# Substitutions in a minibinder against a Streptomyces RICIN domain-containing protein

The target, a RICIN domain-containing protein from Streptomyces: MCALDAFAYVSFPLKDAHYKILNRNSGKAIDVASGSTSDGANIIQWNDSGAVNQNWRYVEVGDGSFKIVSRHSGKLLDVNNGSTADGASVIQWADNNGANQHRTLVASGNGYYKIKNVKSGKLLSVSGSSTTAGAQLVQTTDTNAAGQLWQVVNVD

The starting binder: MSEELKKLLKEAFEKIAKYAQKHPEKFGGEVVEVAGLEIIFEGGPHVYIKVSKEFEKIESKEELLKILRILSEEVRKIDPDLADVIDEFIKENQ

Predicted starting complex, target first:
Amino acid sequence: MCALDAFAYVSFPLKDAHYKILNRNSGKAIDVASGSTSDGANIIQWNDSGAVNQNWRYVEVGDGSFKIVSRHSGKLLDVNNGSTADGASVIQWADNNGANQHRTLVASGNGYYKIKNVKSGKLLSVSGSSTTAGAQLVQTTDTNAAGQLWQVVNVD
Amino acid sequence: MSEELKKLLKEAFEKIAKYAQKHPEKFGGEVVEVAGLEIIFEGGPHVYIKVSKEFEKIESKEELLKILRILSEEVRKIDPDLADVIDEFIKENQ
């Protein structure tokens, strides 16, 4: 009688909300290099500045994955040349509905998530496990390393 | 439950979720249960909210706001700032 058997409501993503995405290893935010609005612009980590090129919106694809969309440019996190290789650069690109622009969030405990590419199965990471501002984001095989763990924080 | 009350409840849940998403480090799996409403704060962007069949039978705004006041009191034991968010929502809708 007091059993919870009605519906479950999951509150992520909130409609039209913006988020910053912080690296567990460096504490730095996912950033579009130089605030670019161009296809192919590099995605880097940078000091959390609150700038709109460090703000992202999540758009459901419908299969449990998301497009991760730059607030500044309207472009999506993508992988250079659609590569499935370790170390391939993460860039922004206009939405082409390709699987390399779709990602899942995989809970890793304590509020951290792996951000997995649907096409490659690889994780959003920082090149060389760097903690340096300006370091390139890449995809790499899951090693459960701190540089592959992200915190998603509402900025609105 | 009427469509008007469902909308009001959804608005309350969105304010709670927005707060929790802005402060993920404040939460680590806490569960609050009030009158057939259960909220799980897992410390990431997700806030899970379960609503019982009995809770869905609520038909008055006064009763819904009363339950939200009880929720605020319980939430205050976890995070007084989130309880203030709930209290402000209640004031706005009296």

All structures and effects described here were predicted by computation, not measured.

## G to A at position 44, E to Y at position 56

Computed binding went down for this mutant, so the starting binder remained the incumbent, the best design so far. Binder G44 had grazed target G111 and Y113 from a loop, while E56, in the second helix, had rested against target A6 and F7. The mutant could not be placed reliably, leaving the cause open.

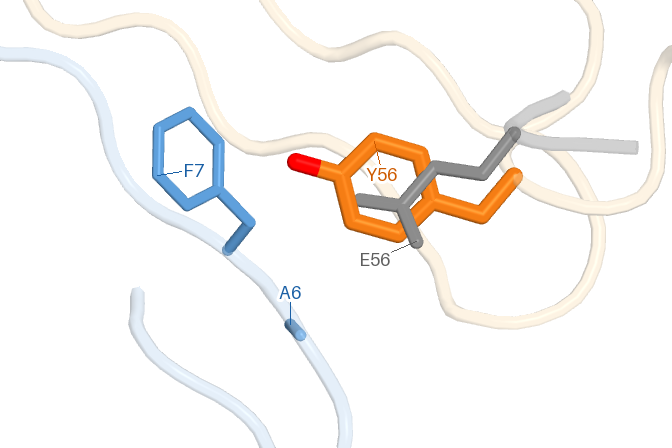
E to Y at binder position 56 beside target A6 and F7, with the old side chain gray, the new one orange and the target's residues blue. Here and below, any dashes link polar atoms that lie close in one sampled model; the text goes by what most predictions agree on, which may be fewer bonds.

## K to R at position 18, P to N at position 24, G to Q at position 36

These substitutions were predicted to impair binding severely, and no dependable pose emerged. Binder K18 had leaned from the first helix onto target L14 and D156, loop residue P24 had met target Q151 and V153, and G36 had no lasting contact. Arginine preserved the charge, but replacing proline and glycine may have disturbed the loops.

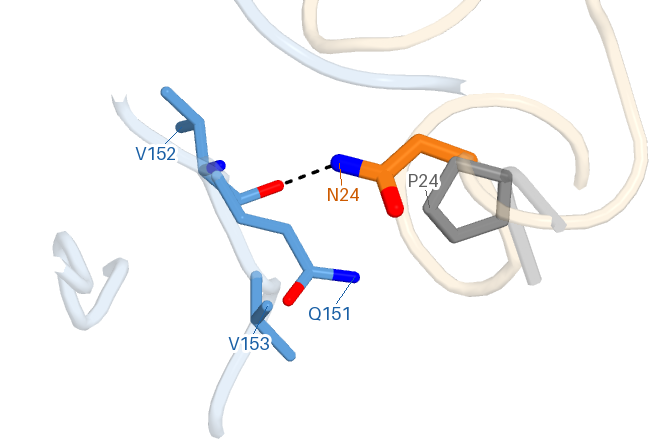
P to N at binder position 24, with target Q151, V152 and V153.

## Y to D at position 48, V to F at position 51

The modelled interface deteriorated sharply, leaving no credible pose. Both positions lie in the binder's third strand, which paired with a target strand: Y48 had covered target V10, and V51 had met target F7 through backbone and side chain. A charge beside valine, or a bulky ring replacing a compact residue, could have upset that pairing.

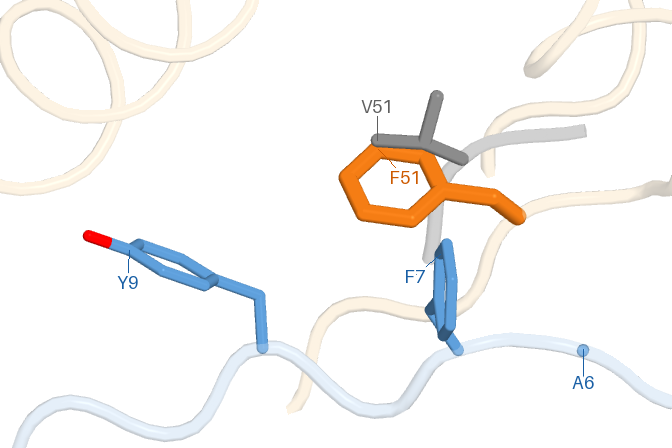
V to F at binder position 51, with target A6, F7 and Y9.

## A to P at position 17, E to D at position 38

Computed binding fell steeply, and the mutant's placement was uncertain. Binder A17 had only brushed target S11 and L14, and E38 had no regular target partner. Proline lacks the backbone NH a helix needs, so distortion of the first helix is a plausible, untested cause.

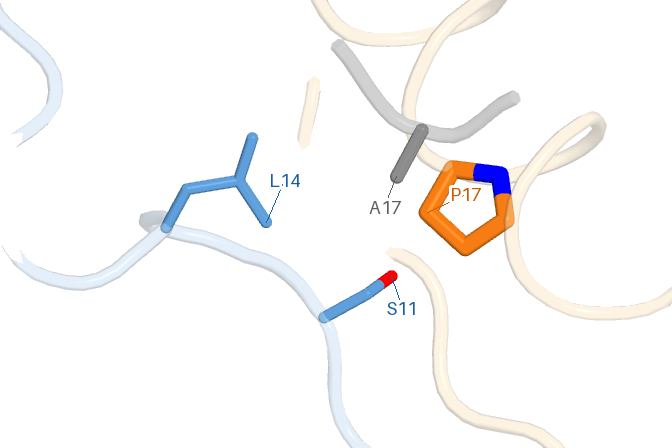
A to P at binder position 17, with target S11 and L14.

## E to T at position 42, Y to W at position 48, I to L at position 49

The modelled interface improved, and this mutant became the incumbent. The substituted positions kept their partners: binder T42 skimmed target G111, W48 covered target V10, and L49 paired with and lay against target Y9. Elsewhere, binder K6 reached target F7, and F13 added target V10 and S11. Tryptophan's broader ring may shield V10 better, though no substitution was tested alone.

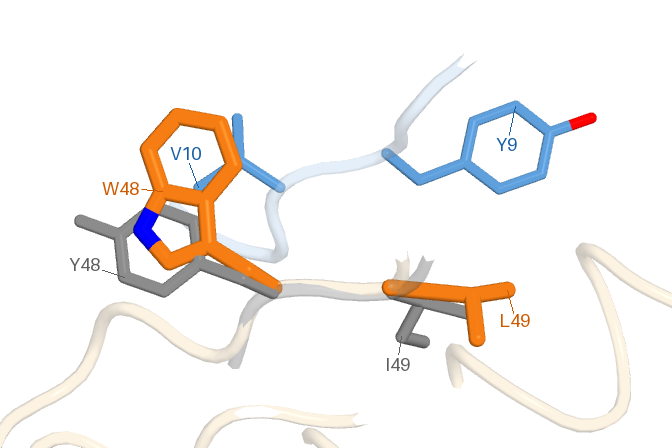
I to L at binder position 49 and Y to W at position 48, with target Y9 and V10.

## P to K at position 45, W to I at position 48

Predicted binding dropped heavily, with no trustworthy pose. Binder P45 had nestled among target F12, Y113 and V152, a largely nonpolar patch that seems ill suited to lysine. Isoleucine also removed the binder's ring over target V10.

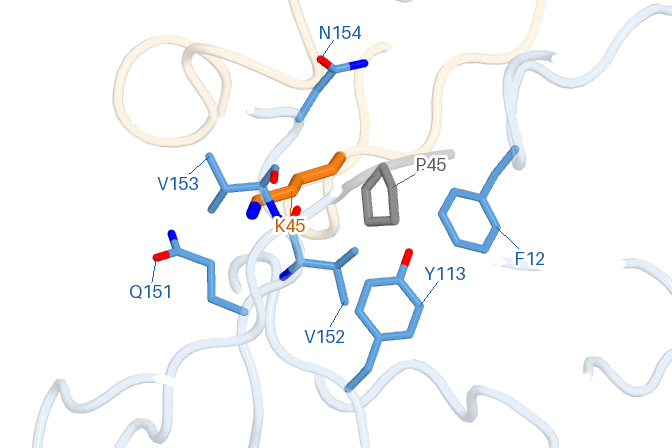
P to K at binder position 45, with the mutant overlaid on the earlier design's pose beside target F12, Y113 and Q151 through N154.

## K to Q at position 22, H to F at position 46

Computed binding went up, and both substitutions were carried forward. Like the lysine, binder Q22 touched target N154 and hydrogen-bonded to the backbone of D156. In the binder's loop, F46 gave up histidine's contact with target V10 and hydrogen bond to Y113, but stayed against F12 and Y113 and reached L105. Binder V47 also settled against target S11. Nonpolar packing may be worth more here than the lost bond.

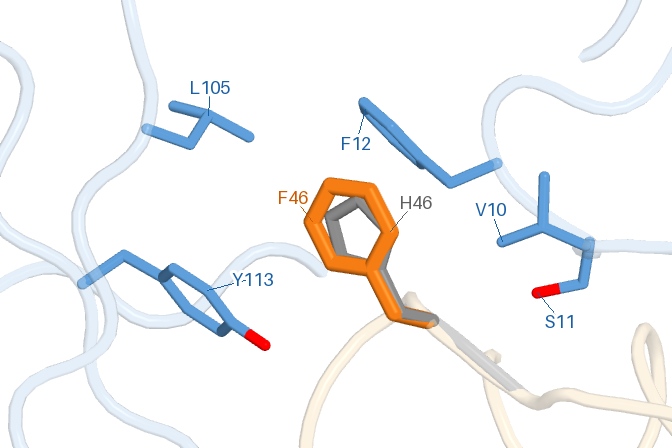
H to F at binder position 46, with target V10, S11, F12, L105 and Y113.

## K to H at position 18, Q to A at position 22

This pair was predicted to weaken binding greatly, and the pose became unreliable. Binder K18 had reached target L14 and D156, and Q22 had engaged N154 and D156. Histidine is shorter and mostly neutral, and alanine's side chain cannot hydrogen-bond, so the helix may have lost its hold on the target's acidic end.

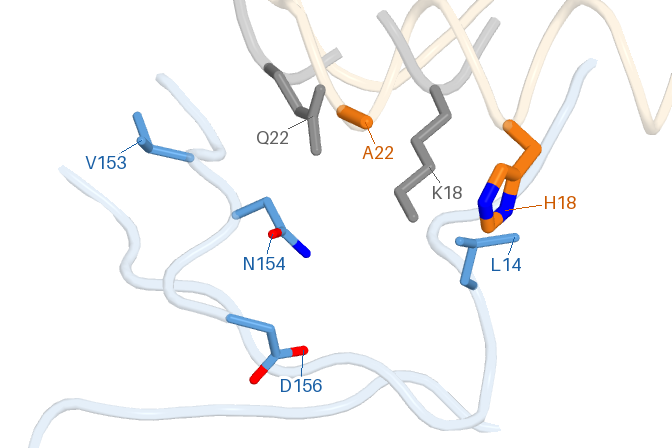
K to H at binder position 18 and Q to A at position 22, with target L14, V153, N154 and D156.

## Q to S at position 21, F to S at position 46, I to E at position 70

The modelled interface deteriorated badly. Binder Q21 had bridged target S11, L14, Y19 and N154, whereas the shorter serine held only N154. Binder S46 lost the packing against target L105 and Y113 and merely brushed V10, S11 and F12. Position 70 had no consistent target contact before or after, although a charge there might disturb the binder's fold.

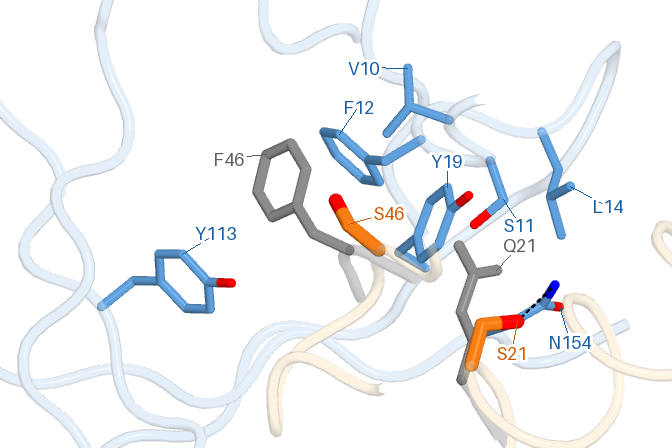
Q to S at binder position 21 and F to S at position 46, with target V10, S11, F12, L14, Y19, Y113 and N154.

## F to W at position 13, Q to L at position 21, P to M at position 45

Computed binding plunged, and no convincing pose was found. Binder F13 had lain across target Y9, V10 and S11, and P45 against F12, Y113 and V152, so larger replacements may have crowded either site. Leucine also could not supply the side-chain hydrogen bonds that binder Q21 had made to target S11, Y19 and N154.

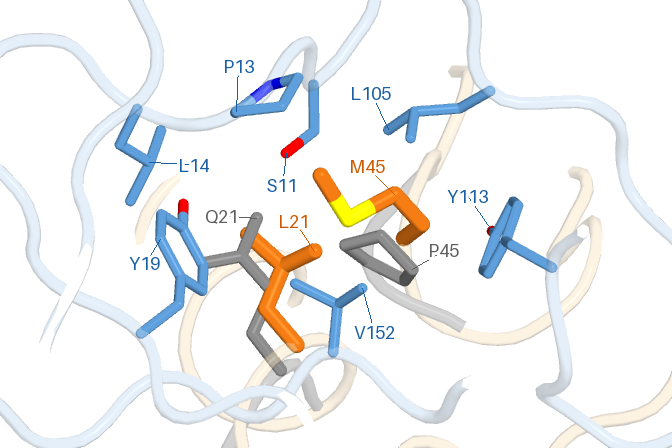
Q to L at binder position 21 and P to M at position 45, with target S11, P13, L14, Y19, L105, Y113 and V152.

## Q to K at position 22, F to K at position 46

Binding was predicted to suffer greatly. Binder K22, a return to the starting residue, kept the same contacts as glutamine. Binder K46 touched target V10 and F12 but lost L105 and Y113. Since lysine at 22 had been tolerated earlier, the charge at 46 is the likelier cause.

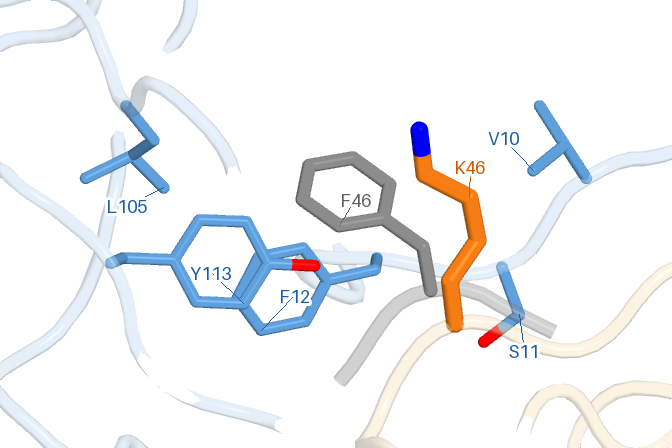
F to K at binder position 46, with target V10, S11, F12, L105 and Y113.

## P to V at position 45, V to L at position 47

These substitutions were predicted to improve binding and gave a new incumbent. Binder V45 kept proline's partners, added packing against target Y19 and formed a hydrogen bond from its backbone to target Y113. Valine frees a backbone NH while staying compact and nonpolar, which may explain the fit. Binder L47 preserved the contacts with target S11, and L9 gained target F7.

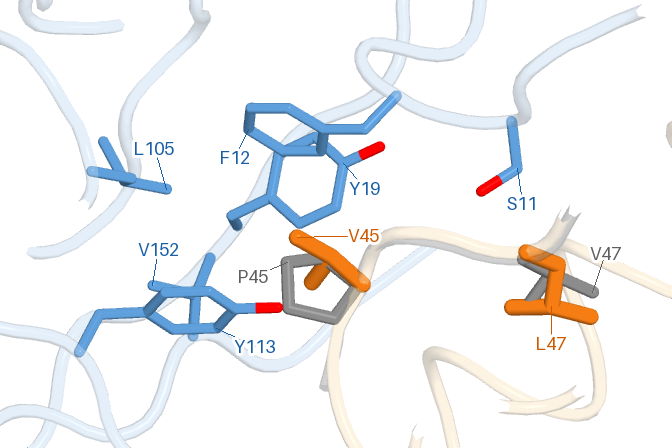
P to V at binder position 45 and V to L at position 47, with target S11, F12, Y19, L105, Y113 and V152.

## F to P at position 46, W to L at position 48

The modelled interface worsened drastically, and the binder had no well-defined placement. Its F46 had sat against target F12, L105 and Y113, and its W48 over V10. Both replacements were nonpolar, which suggests that size and shape matter too. Proline may also have bent the loop.

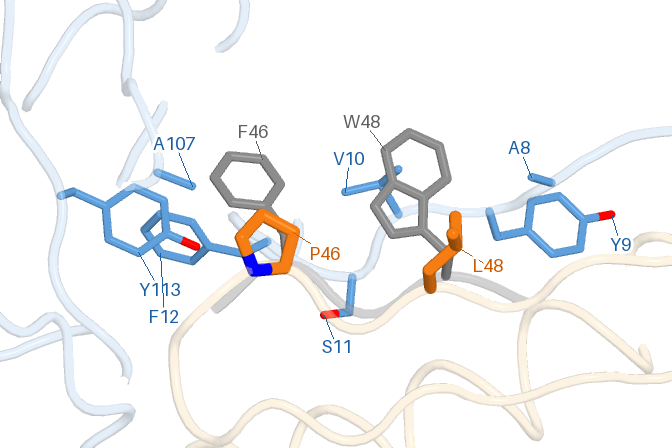
F to P at binder position 46 and W to L at position 48, with target A8 through F12, A107 and Y113.

## Q to S at position 21, W to V at position 48

Computed binding went far down, and the pose shifted. Binder S21 again held target N154 but lost L14 and Y19. Binder V48 left target V10 and only grazed A8, while F13 lost target V10 and S11. Both smaller side chains apparently fell short of their former partners.

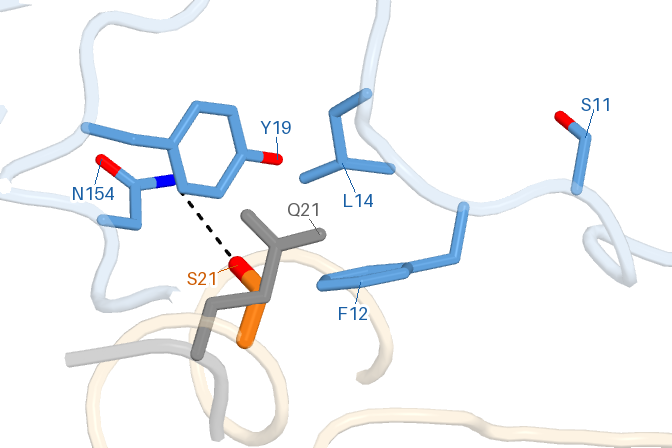
Q to S at binder position 21, with target S11, F12, L14, Y19 and N154.

## F to A at position 46, V to P at position 51

A large loss of binding was predicted, without a reliable pose. Alanine removed the binder's ring from target F12, L105 and Y113. Binder V51 had made backbone hydrogen bonds with target A6 and F7, a pairing that proline would be expected to disrupt.

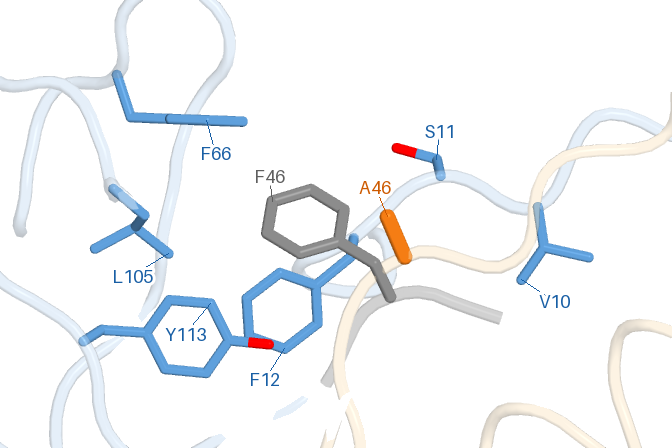
F to A at binder position 46, with target V10, S11, F12, F66, L105 and Y113.

## L to M at position 47, K to I at position 50

Computed binding rose, making this mutant the incumbent. Binder M47 retained the hydrogen bonds and packing with target S11, and I50 lay against target D5 as lysine had. Binder K6, A17 and K53 gained contacts with target Y9, S11 and L4, respectively, while L9 lost target F7. Isoleucine favors strands and may have steadied the pairing, but the unchanged local contacts do not explain the gain.

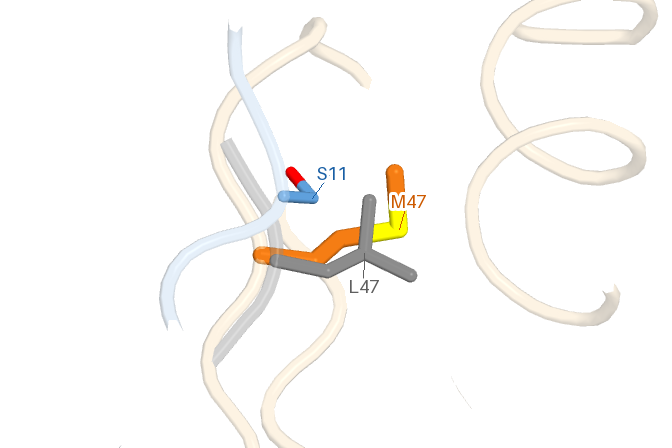
L to M at binder position 47, with target S11.

## F to Y at position 13, V to I at position 45

Despite their modest chemistry, these substitutions were predicted to impair binding sharply. Binder Y13 kept its partners and added a hydrogen bond to the backbone of target S11, while I45 lost target Y19. Binder K6, E14 and A17 also lost contacts, hinting that the extra bulk nudged the first helix away.

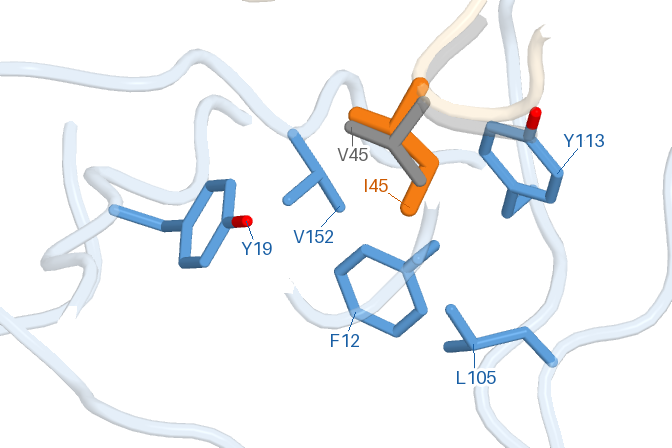
V to I at binder position 45, with target F12, Y19, L105, Y113 and V152.

## M to I at position 47, L to V at position 49

The modelled interface deteriorated substantially. Binder I47 kept only its backbone pairing with target S11, while V49 still paired with and touched target Y9. Binder G43 gained a backbone bond with target G111, but K6 lost F7 and Y9, and F13 lost V10. The new shapes may have altered how the first helix sat, although branching alone is no explanation, since valine at 47 and isoleucine at 49 had been tolerated.

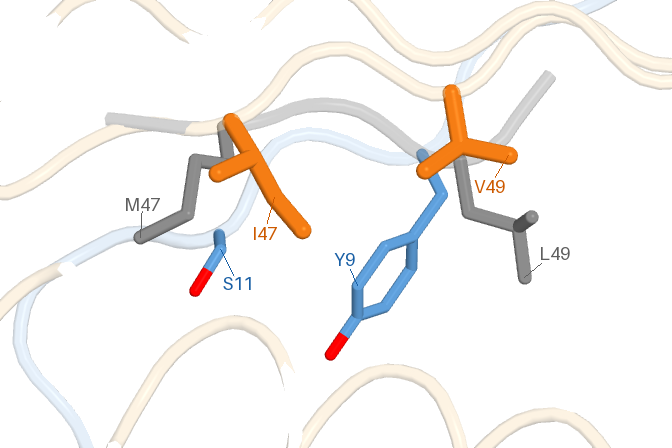
M to I at binder position 47 and L to V at position 49, with target Y9 and S11.

## What this target wants from a binder

The best design was the mutant that introduced L to M at position 47 and K to I at position 50. It also carried Q22, T42, V45, F46, W48 and L49. Its modelled interface was confident, and its computed binding was far above that of the starting binder.

Its sequence: MSEELKKLLKEAFEKIAKYAQQHPEKFGGEVVEVAGLEIIFTGGVFMWLIVSKEFEKIESKEELLKILRILSEEVRKIDPDLADVIDEFIKENQ

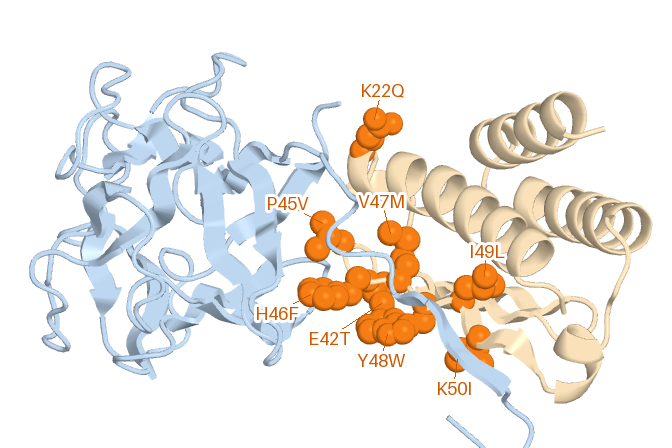
The final complex, with the target pale blue, the binder pale orange and side chains that differ from the start as orange spheres.

Because substitutions always came in groups, these preferences are inferences. The predictions favored backbone pairing from binder positions 47, 49 and 51 to target S11, Y9 and F7, with methionine, leucine and valine in those places. Between them, they favored a large aromatic at 48 over target V10 and isoleucine at 50.

In the preceding loop, they favored compact valine at 45 against target F12, Y19, Y113 and V152, and phenylalanine at 46 against target F12, F66, L105 and Y113. Along the first helix, the best design kept phenylalanine at 13, lysine at 18 near target D156, glutamine at 21 bridging target S11, Y19 and N154, and a long polar side chain at 22.

The predictions disfavored mutants with charged or smaller residues at binder positions 46 and 48, extra bulk at 13, side chains larger than valine at 45, loss of glutamine at 21, or proline in the contacting helix or strand.